The target is bacterial methylglyoxal synthase.

Target sequence: MKIALIAHDKKKDLIIEFSKLHEAYLKTHQLYATGTTGKKIMEHTNLSVNLKKSGPLGGDQEIGSMIANGKIDMVIFFRDPLTAQPHEPDVSALLRLCDVYNIPLATNPKAAELFLGELKSK

Starting minibinder sequence: MSPAEAALEIARDLLKDGKDSFAYGVLKGLAERTDGEAIEPIKSVLRIIAENFPDYREPAEELLRELQ

The predicted pose of the binder on its target:
Amino acid sequence: MKIALIAHDKKKDLIIEFSKLHEAYLKTHQLYATGTTGKKIMEHTNLSVNLKKSGPLGGDQEIGSMIANGKIDMVIFFRDPLTAQPHEPDVSALLRLCDVYNIPLATNPKAAELFLGELKSK
Amino acid sequence: MSPAEAALEIARDLLKDGKDSFAYGVLKGLAERTDGEAIEPIKSVLRIIAENFPDYREPAEELLRELQ
Repeated sequence: MKIALIAHDKKKDLIIEFSKLHEAYLKTHQLYATGTTGKKIMEHTNLSVNLKKSGPLGGDQEIGSMIANGKIDMVIFFRDPLTAQPHEPDVSALLRLCDVYNIPLATNPKAAELFLGELKSK
Repeated sequence: MSPAEAALEIARDLLKDGKDSFAYGVLKGLAERTDGEAIEPIKSVLRIIAENFPDYREPAEELLRELQ
């Protein structure tokens, strides 16, 4: 499967910890991440993450493009529910696009674990 | 409504909110998987970007040229 890994700034440690915990399973999939998130995941794990270099105009355009192009099967997006900054990816826009293409979106570790568990049992 | 038509509507809404980066990304992704006459609505929104969103004028114009 093709899995996108996204985190707001204050949730980057959480997605790194999640990736470490589920490393063996994530290794069996194609992983995509933007900028610093993907780099940090690879620094703390043995995962191979396809980095979409942030264009000069933002990393969220790359995720939106991949979803609209059918290149993503699942999104794990750990968002900051309280203090997200204007430069950070917009979860509302991403959610709408995921709903259009019937793509699972998990915004917290428990949801992401449930989605990974269902995929393992299939 | 098809998923492509719904995604175009999302892109138009994003432009109304000033979110040109994400809107351009959606259009680029749609264009890569769309052929024939179905590309024309995508090109129409790309022209709106080129005319009204300076930060994405050059990327939108380049993509329009590639879609000829």

Every structure and effect described here comes from computational prediction, not from measurement.

## Variant 1: K19S, G25A and K28R

In this binder, K19S, G25A and K28R together are predicted to boost binding. Loop residue 19 trades a salt bridge with target D90 for a hydrogen bond. In helix 2, A25 retains glycine's backbone hydrogen bond to target S65 and adds a methyl group against L57 and Q61. R28 forms a salt bridge with target E62, where lysine only grazed S65. Binder I10 and L14 also gain contact with target A93, and L14 with P89. The substitutions share the credit, and this variant becomes the parent sequence.

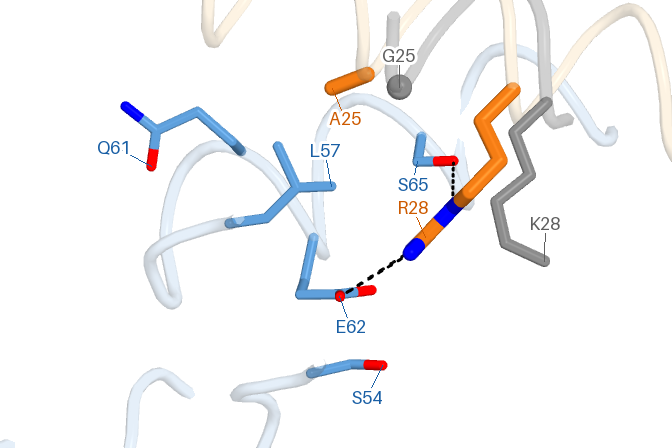
G25A and K28R near target L57, Q61, E62 and S65, with old side chains gray, new ones orange and target residues blue. These views use one predicted model apiece and draw its polar contacts as dashes; only those that persist from model to model count as bonds in the text.

## Variant 2: A7W, D17Q, R28N and P59I

With A7W, D17Q, R28N and P59I, affinity for the target will probably fall sharply. In the parent sequence, A7, D17 and P59 rest against target Y101, P89 and P56, respectively. The variant cannot be placed reliably on the target. Tryptophan may crowd Y101, and neutral asparagine cannot reproduce the salt bridge to target E62, but neither cause is isolated. None of the substitutions is kept.

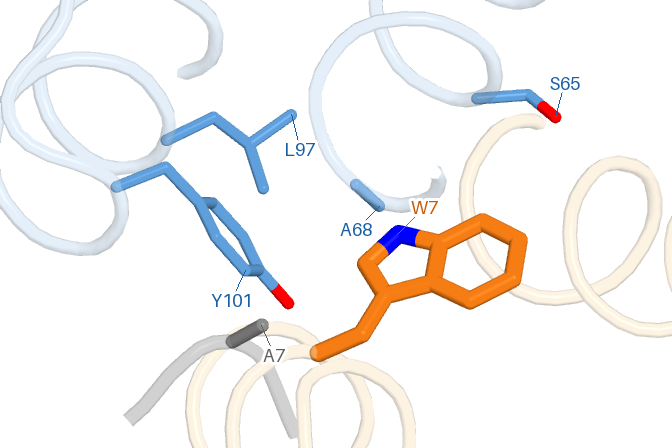
A7W with target A68, L97 and Y101.

## Variant 3: E32D, R33F and Y56F

The predicted consequence of E32D, R33F and Y56F is greatly weakened binding. In the parent sequence, E32 just brushes target N69, while loop residues R33 and Y56 hydrogen-bond to the target backbone, the former at A68 and N69 and the latter at P56. Phenylalanine side chains cannot make such bonds, which may contribute, although the variant's binding geometry is too uncertain to tell. The parent sequence stands.

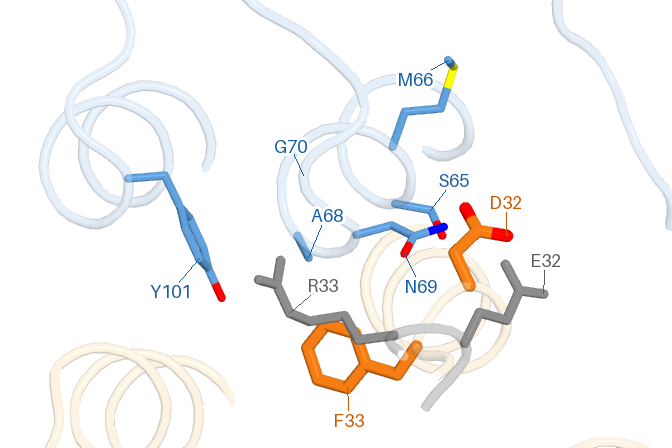
R33F and E32D, overlaid on the parent sequence's pose, near target A68, N69 and G70.

## Variant 4: Y24R

Y24R likely makes a far poorer binder than the parent sequence. The tyrosine in helix 2 lies against L57, a hydrophobic residue in a target loop. No dependable arrangement emerges with arginine, suggesting that a flexible, charged side chain is a poor replacement for a broad ring beside this leucine. Y24 stays.

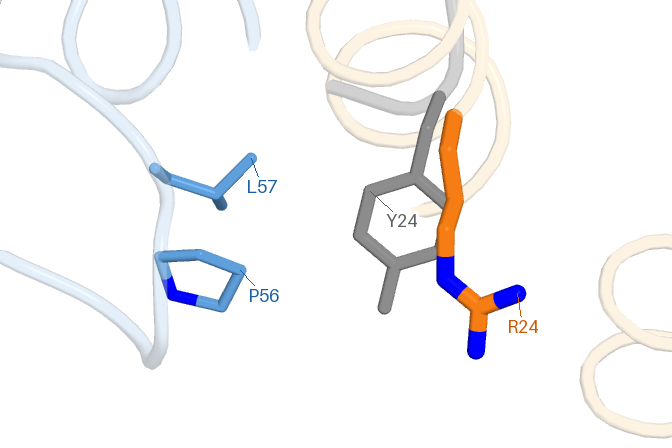
Y24R beside target P56 and L57.

## Variant 5: L30G

The change is L30G, and the binder's predicted hold on the target is much looser. Leucine contacts target A68 from helix 2, whereas the glycine variant has no well-defined position on the target. Glycine removes hydrophobic bulk and favors helices poorly, so the cost may lie in the binder's own structure as much as in that contact. L30 is retained.

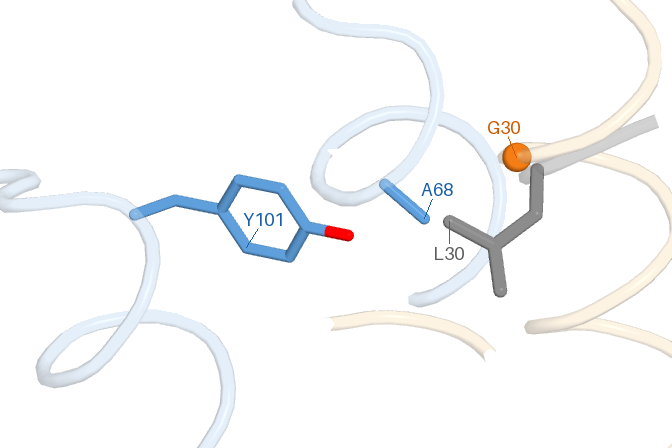
L30G near target A68 and Y101.

## Variant 6: I10Y

In this binder, I10Y is expected to reduce binding severely. From helix 1, isoleucine nestles against target A93, R96 and L97, a largely nonpolar patch on a helix. The tyrosine variant yields no trustworthy complex. Its long, rigid ring is plausibly too large for a space that suits a compact aliphatic group, and I10 remains.

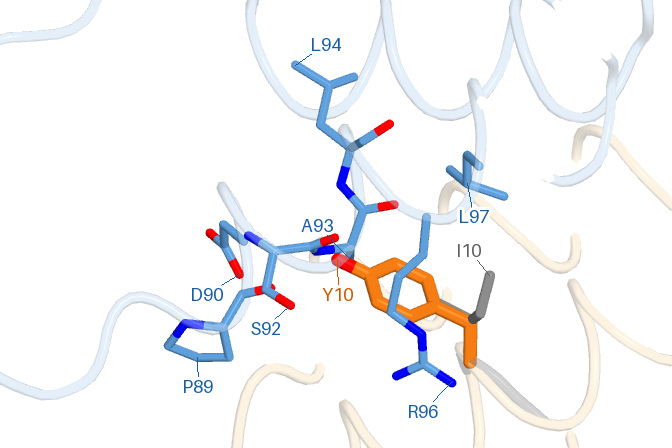
I10Y, overlaid on the parent sequence's pose, with target A93, R96 and L97.

## Variant 7: F22M

With F22M, affinity for the target will probably increase. In helix 2, phenylalanine touches target Q61, G64, D90 and L94, and methionine keeps these contacts except the one with G64. Added contact therefore does not explain the gain. A flexible hydrophobic chain may simply fit between the two target helices with less strain than a ring. M22 enters the parent sequence.

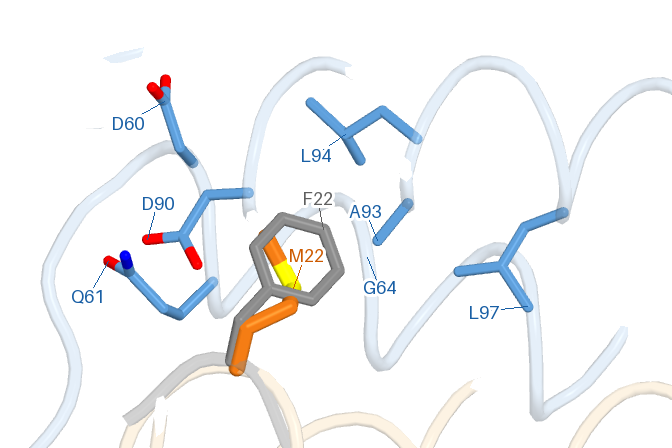
F22M among target Q61, G64, D90 and L94.

## Variant 8: A25N

The modelled consequence of A25N is weakened binding. Asparagine preserves the contact with target Q61 and the backbone hydrogen bond to S65, but loses target L57. Farther away, binder R28 loses its salt bridge to target E62, and binder Y56 lets go of target P56. The larger, polar side chain seems to disturb a close approach that alanine allows. A25 is kept.

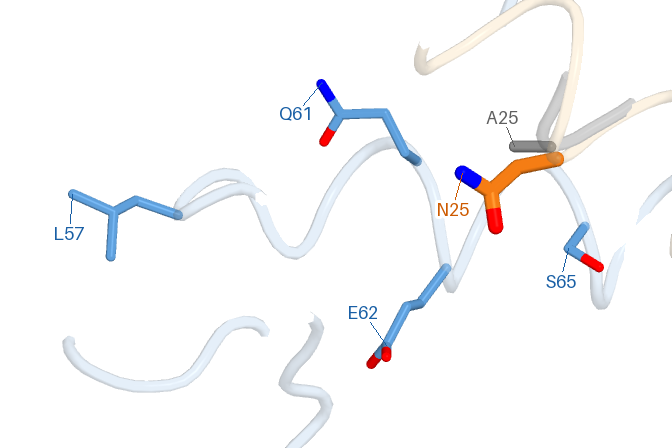
A25N with target L57, Q61, E62 and S65.

## Variant 9: Y56M

Y56M likely gives a better binder than the parent sequence. Methionine still lies against target P56 but gives up tyrosine's hydrogen bond to that residue's backbone, and binder P59 loses contact with the same proline. Meanwhile, binder R28 gains a hydrogen bond to target S65, and the backbone of binder R33 gains one to N69. Nonpolar contact appears sufficient at position 56, perhaps letting the binder settle better elsewhere. M56 is carried forward.

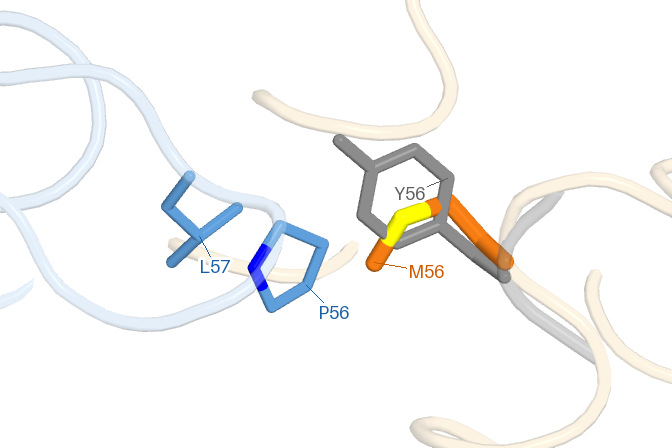
Y56M beside target P56 and L57.

## Variant 10: L14N, S21K, E40R and K43M

The changes are L14N, S21K, E40R and K43M, and the predicted hold on the target is tighter. In helix 1, leucine's contacts with target P89 and A93 give way to asparagine's hydrogen bonds with the P89 backbone and D90. S21 only skims target P56, L57 and Q61, whereas the longer lysine lies along them and hydrogen-bonds to the P56 backbone. Binder M22 gains target A93, while A25 loses L57.

Positions 40 and 43, in helix 3, have no persistent target contact before or after. The new hydrogen bonds are a plausible source of the gain, but no substitution is tested alone. All four join the parent sequence.

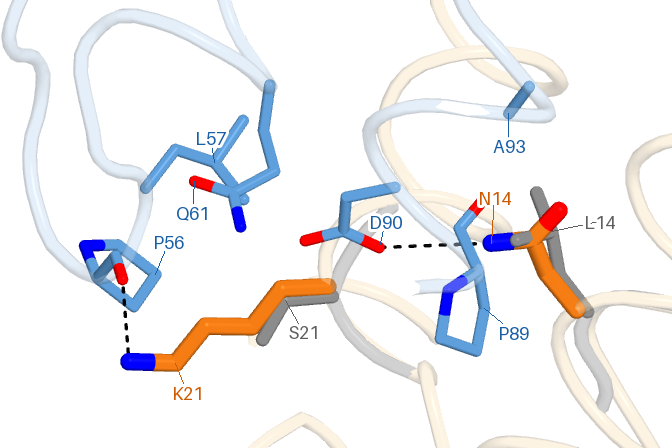
L14N and S21K with target P56, L57, Q61, P89 and D90.

## Variant 11: A25Q, G29Q and L30W

In this binder, A25Q, G29Q and L30W are predicted to reduce binding drastically. In the parent sequence, A25 and G29 sit close enough to target S65 for backbone hydrogen bonds, and L30 meets target A68. Enlarging all three leaves the placement unresolved, possibly because helix 2 can no longer approach the target helix. The set is discarded.

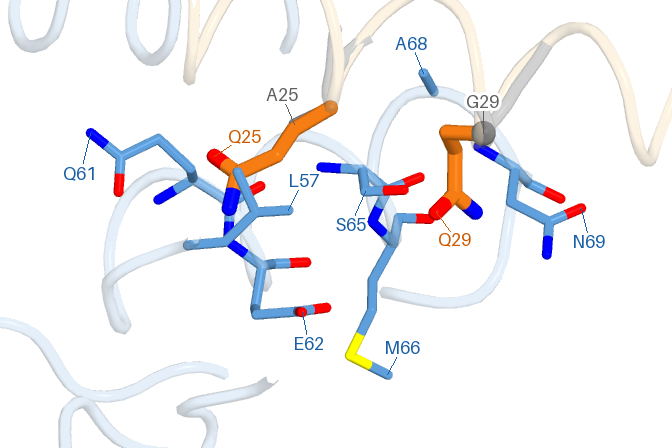
A25Q and G29Q, overlaid on the parent sequence's pose, near target Q61, S65 and N69.

## Variant 12: E58R

With E58R, affinity for the target will probably stay about the same. Neither side chain at this helix 4 position makes lasting contact with the target, which may explain why reversing the charge matters so little. The parent sequence keeps E58.

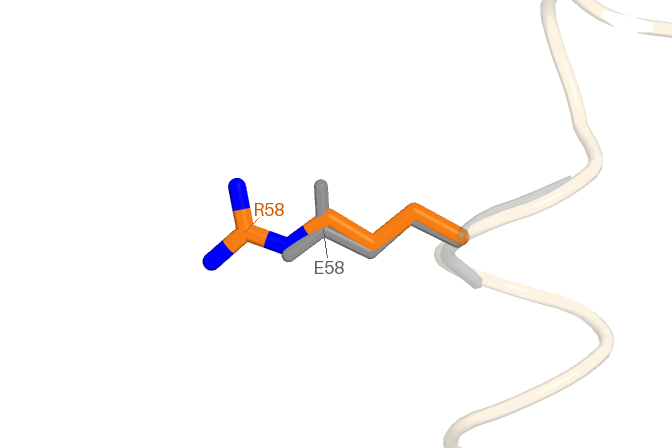
E58R, with no target residue close enough to be drawn.

## Variant 13: D17R, A25V, V26S and G29M

The expected consequence of D17R, A25V, V26S and G29M is much weaker binding, with no reliable model of the complex. In the parent sequence, D17 touches target P89, V26 touches L97, and A25 and G29 flank target S65. Serine puts a polar group beside a leucine, while valine and methionine add bulk where the helices meet. Crowding would agree with variants 8 and 11, though any of the four could contribute. None is adopted.

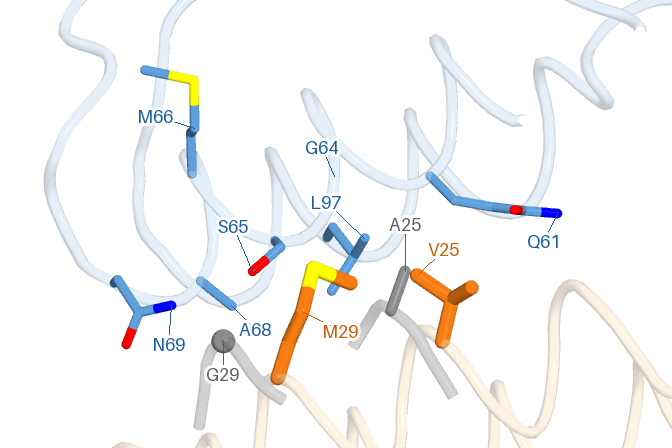
G29M and A25V near target Q61, S65, A68 and N69.

## Variant 14: T34A

T34A likely leaves the binder on par with the parent sequence. This loop position has no consistent target contact as either threonine or alanine. Binder N14 loses its hydrogen bond to target D90, which suggests that this bond is not essential. T34 stays.

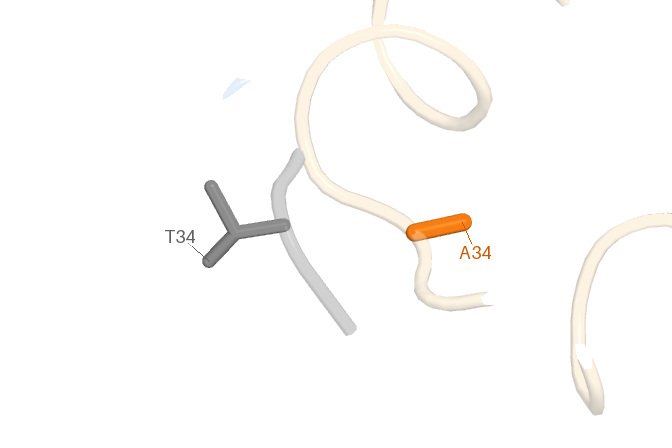
T34A, with the parent binder overlaid on the new pose and no target residue near enough to show.

## Variant 15: V26I

The change is V26I, and the modelled hold on the target is neither appreciably tighter nor looser. Both branched, hydrophobic side chains lean on target L97 from helix 2. The extra carbon apparently fits but finds no new partner, and V26 is retained.

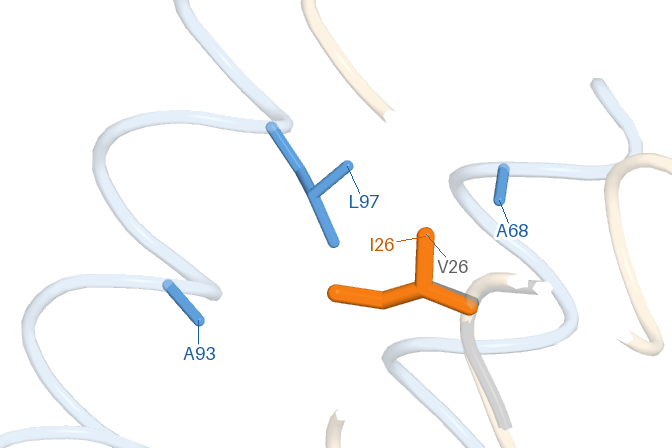
V26I with target A68, A93 and L97.

## Variant 16: A4P

In this binder, A4P is predicted to leave binding essentially unaltered. Both residues only graze target Y101, and proline is often tolerated near the start of a helix, as here. Binder E32 gains contact with target N69, while L30 loses A68, hinting that the cost of L30G involves more than that contact. A4 remains.

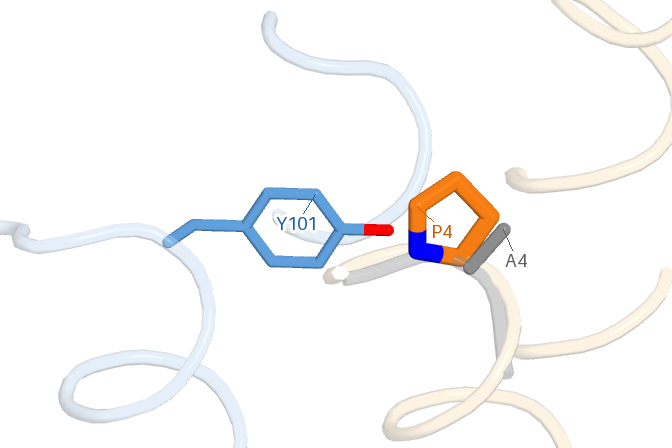
A4P near target Y101.

## The resulting design

The best design is variant 10, which carries L14N, K19S, S21K, F22M, G25A, K28R, E40R, K43M and Y56M. It is predicted to bind far better than the starting minibinder, with a confidently modelled interface.

Final sequence: MSPAEAALEIARDNLKDGSDKMAYAVLRGLAERTDGEAIRPIMSVLRIIAENFPDMREPAEELLRELQ

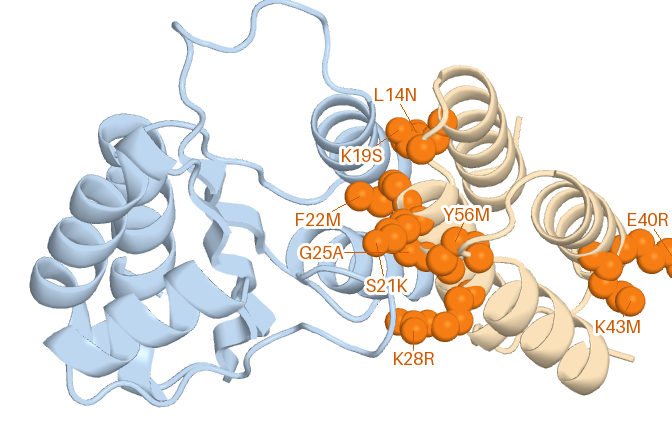
The whole final complex, with the target pale blue, the binder pale orange and side chains that differ from the start shown as orange spheres.

## What the target favors

The predictions favor an interface carried mainly by binder helices 1 and 2, with well-fitted hydrophobic side chains. I10 covers target A93, R96 and L97, valine or isoleucine at 26 meets L97, and methionine is preferred to phenylalanine at 22. Tyrosine at 24 and methionine at 56 suit target L57 and P56, and leucine is worth keeping at 30. Small residues, A25 and G29, appear to let helix 2 lie close to target S65.

Polar contacts surround this core. Binder D13 and R28 form salt bridges with target R96 and E62. N14 and S19 hydrogen-bond around target P89 and D90, K21 to the P56 backbone, and E32 and R33 around target A68 and N69. Their individual contributions remain unresolved.

The predictions argue against tyrosine at 10, arginine at 24, asparagine at 25 and glycine at 30. Other bulky residues at 7, 25 or 29 are suspect, although they appear only in combinations. The substitutions tried at the peripheral positions 4, 34 and 58 make little predicted difference.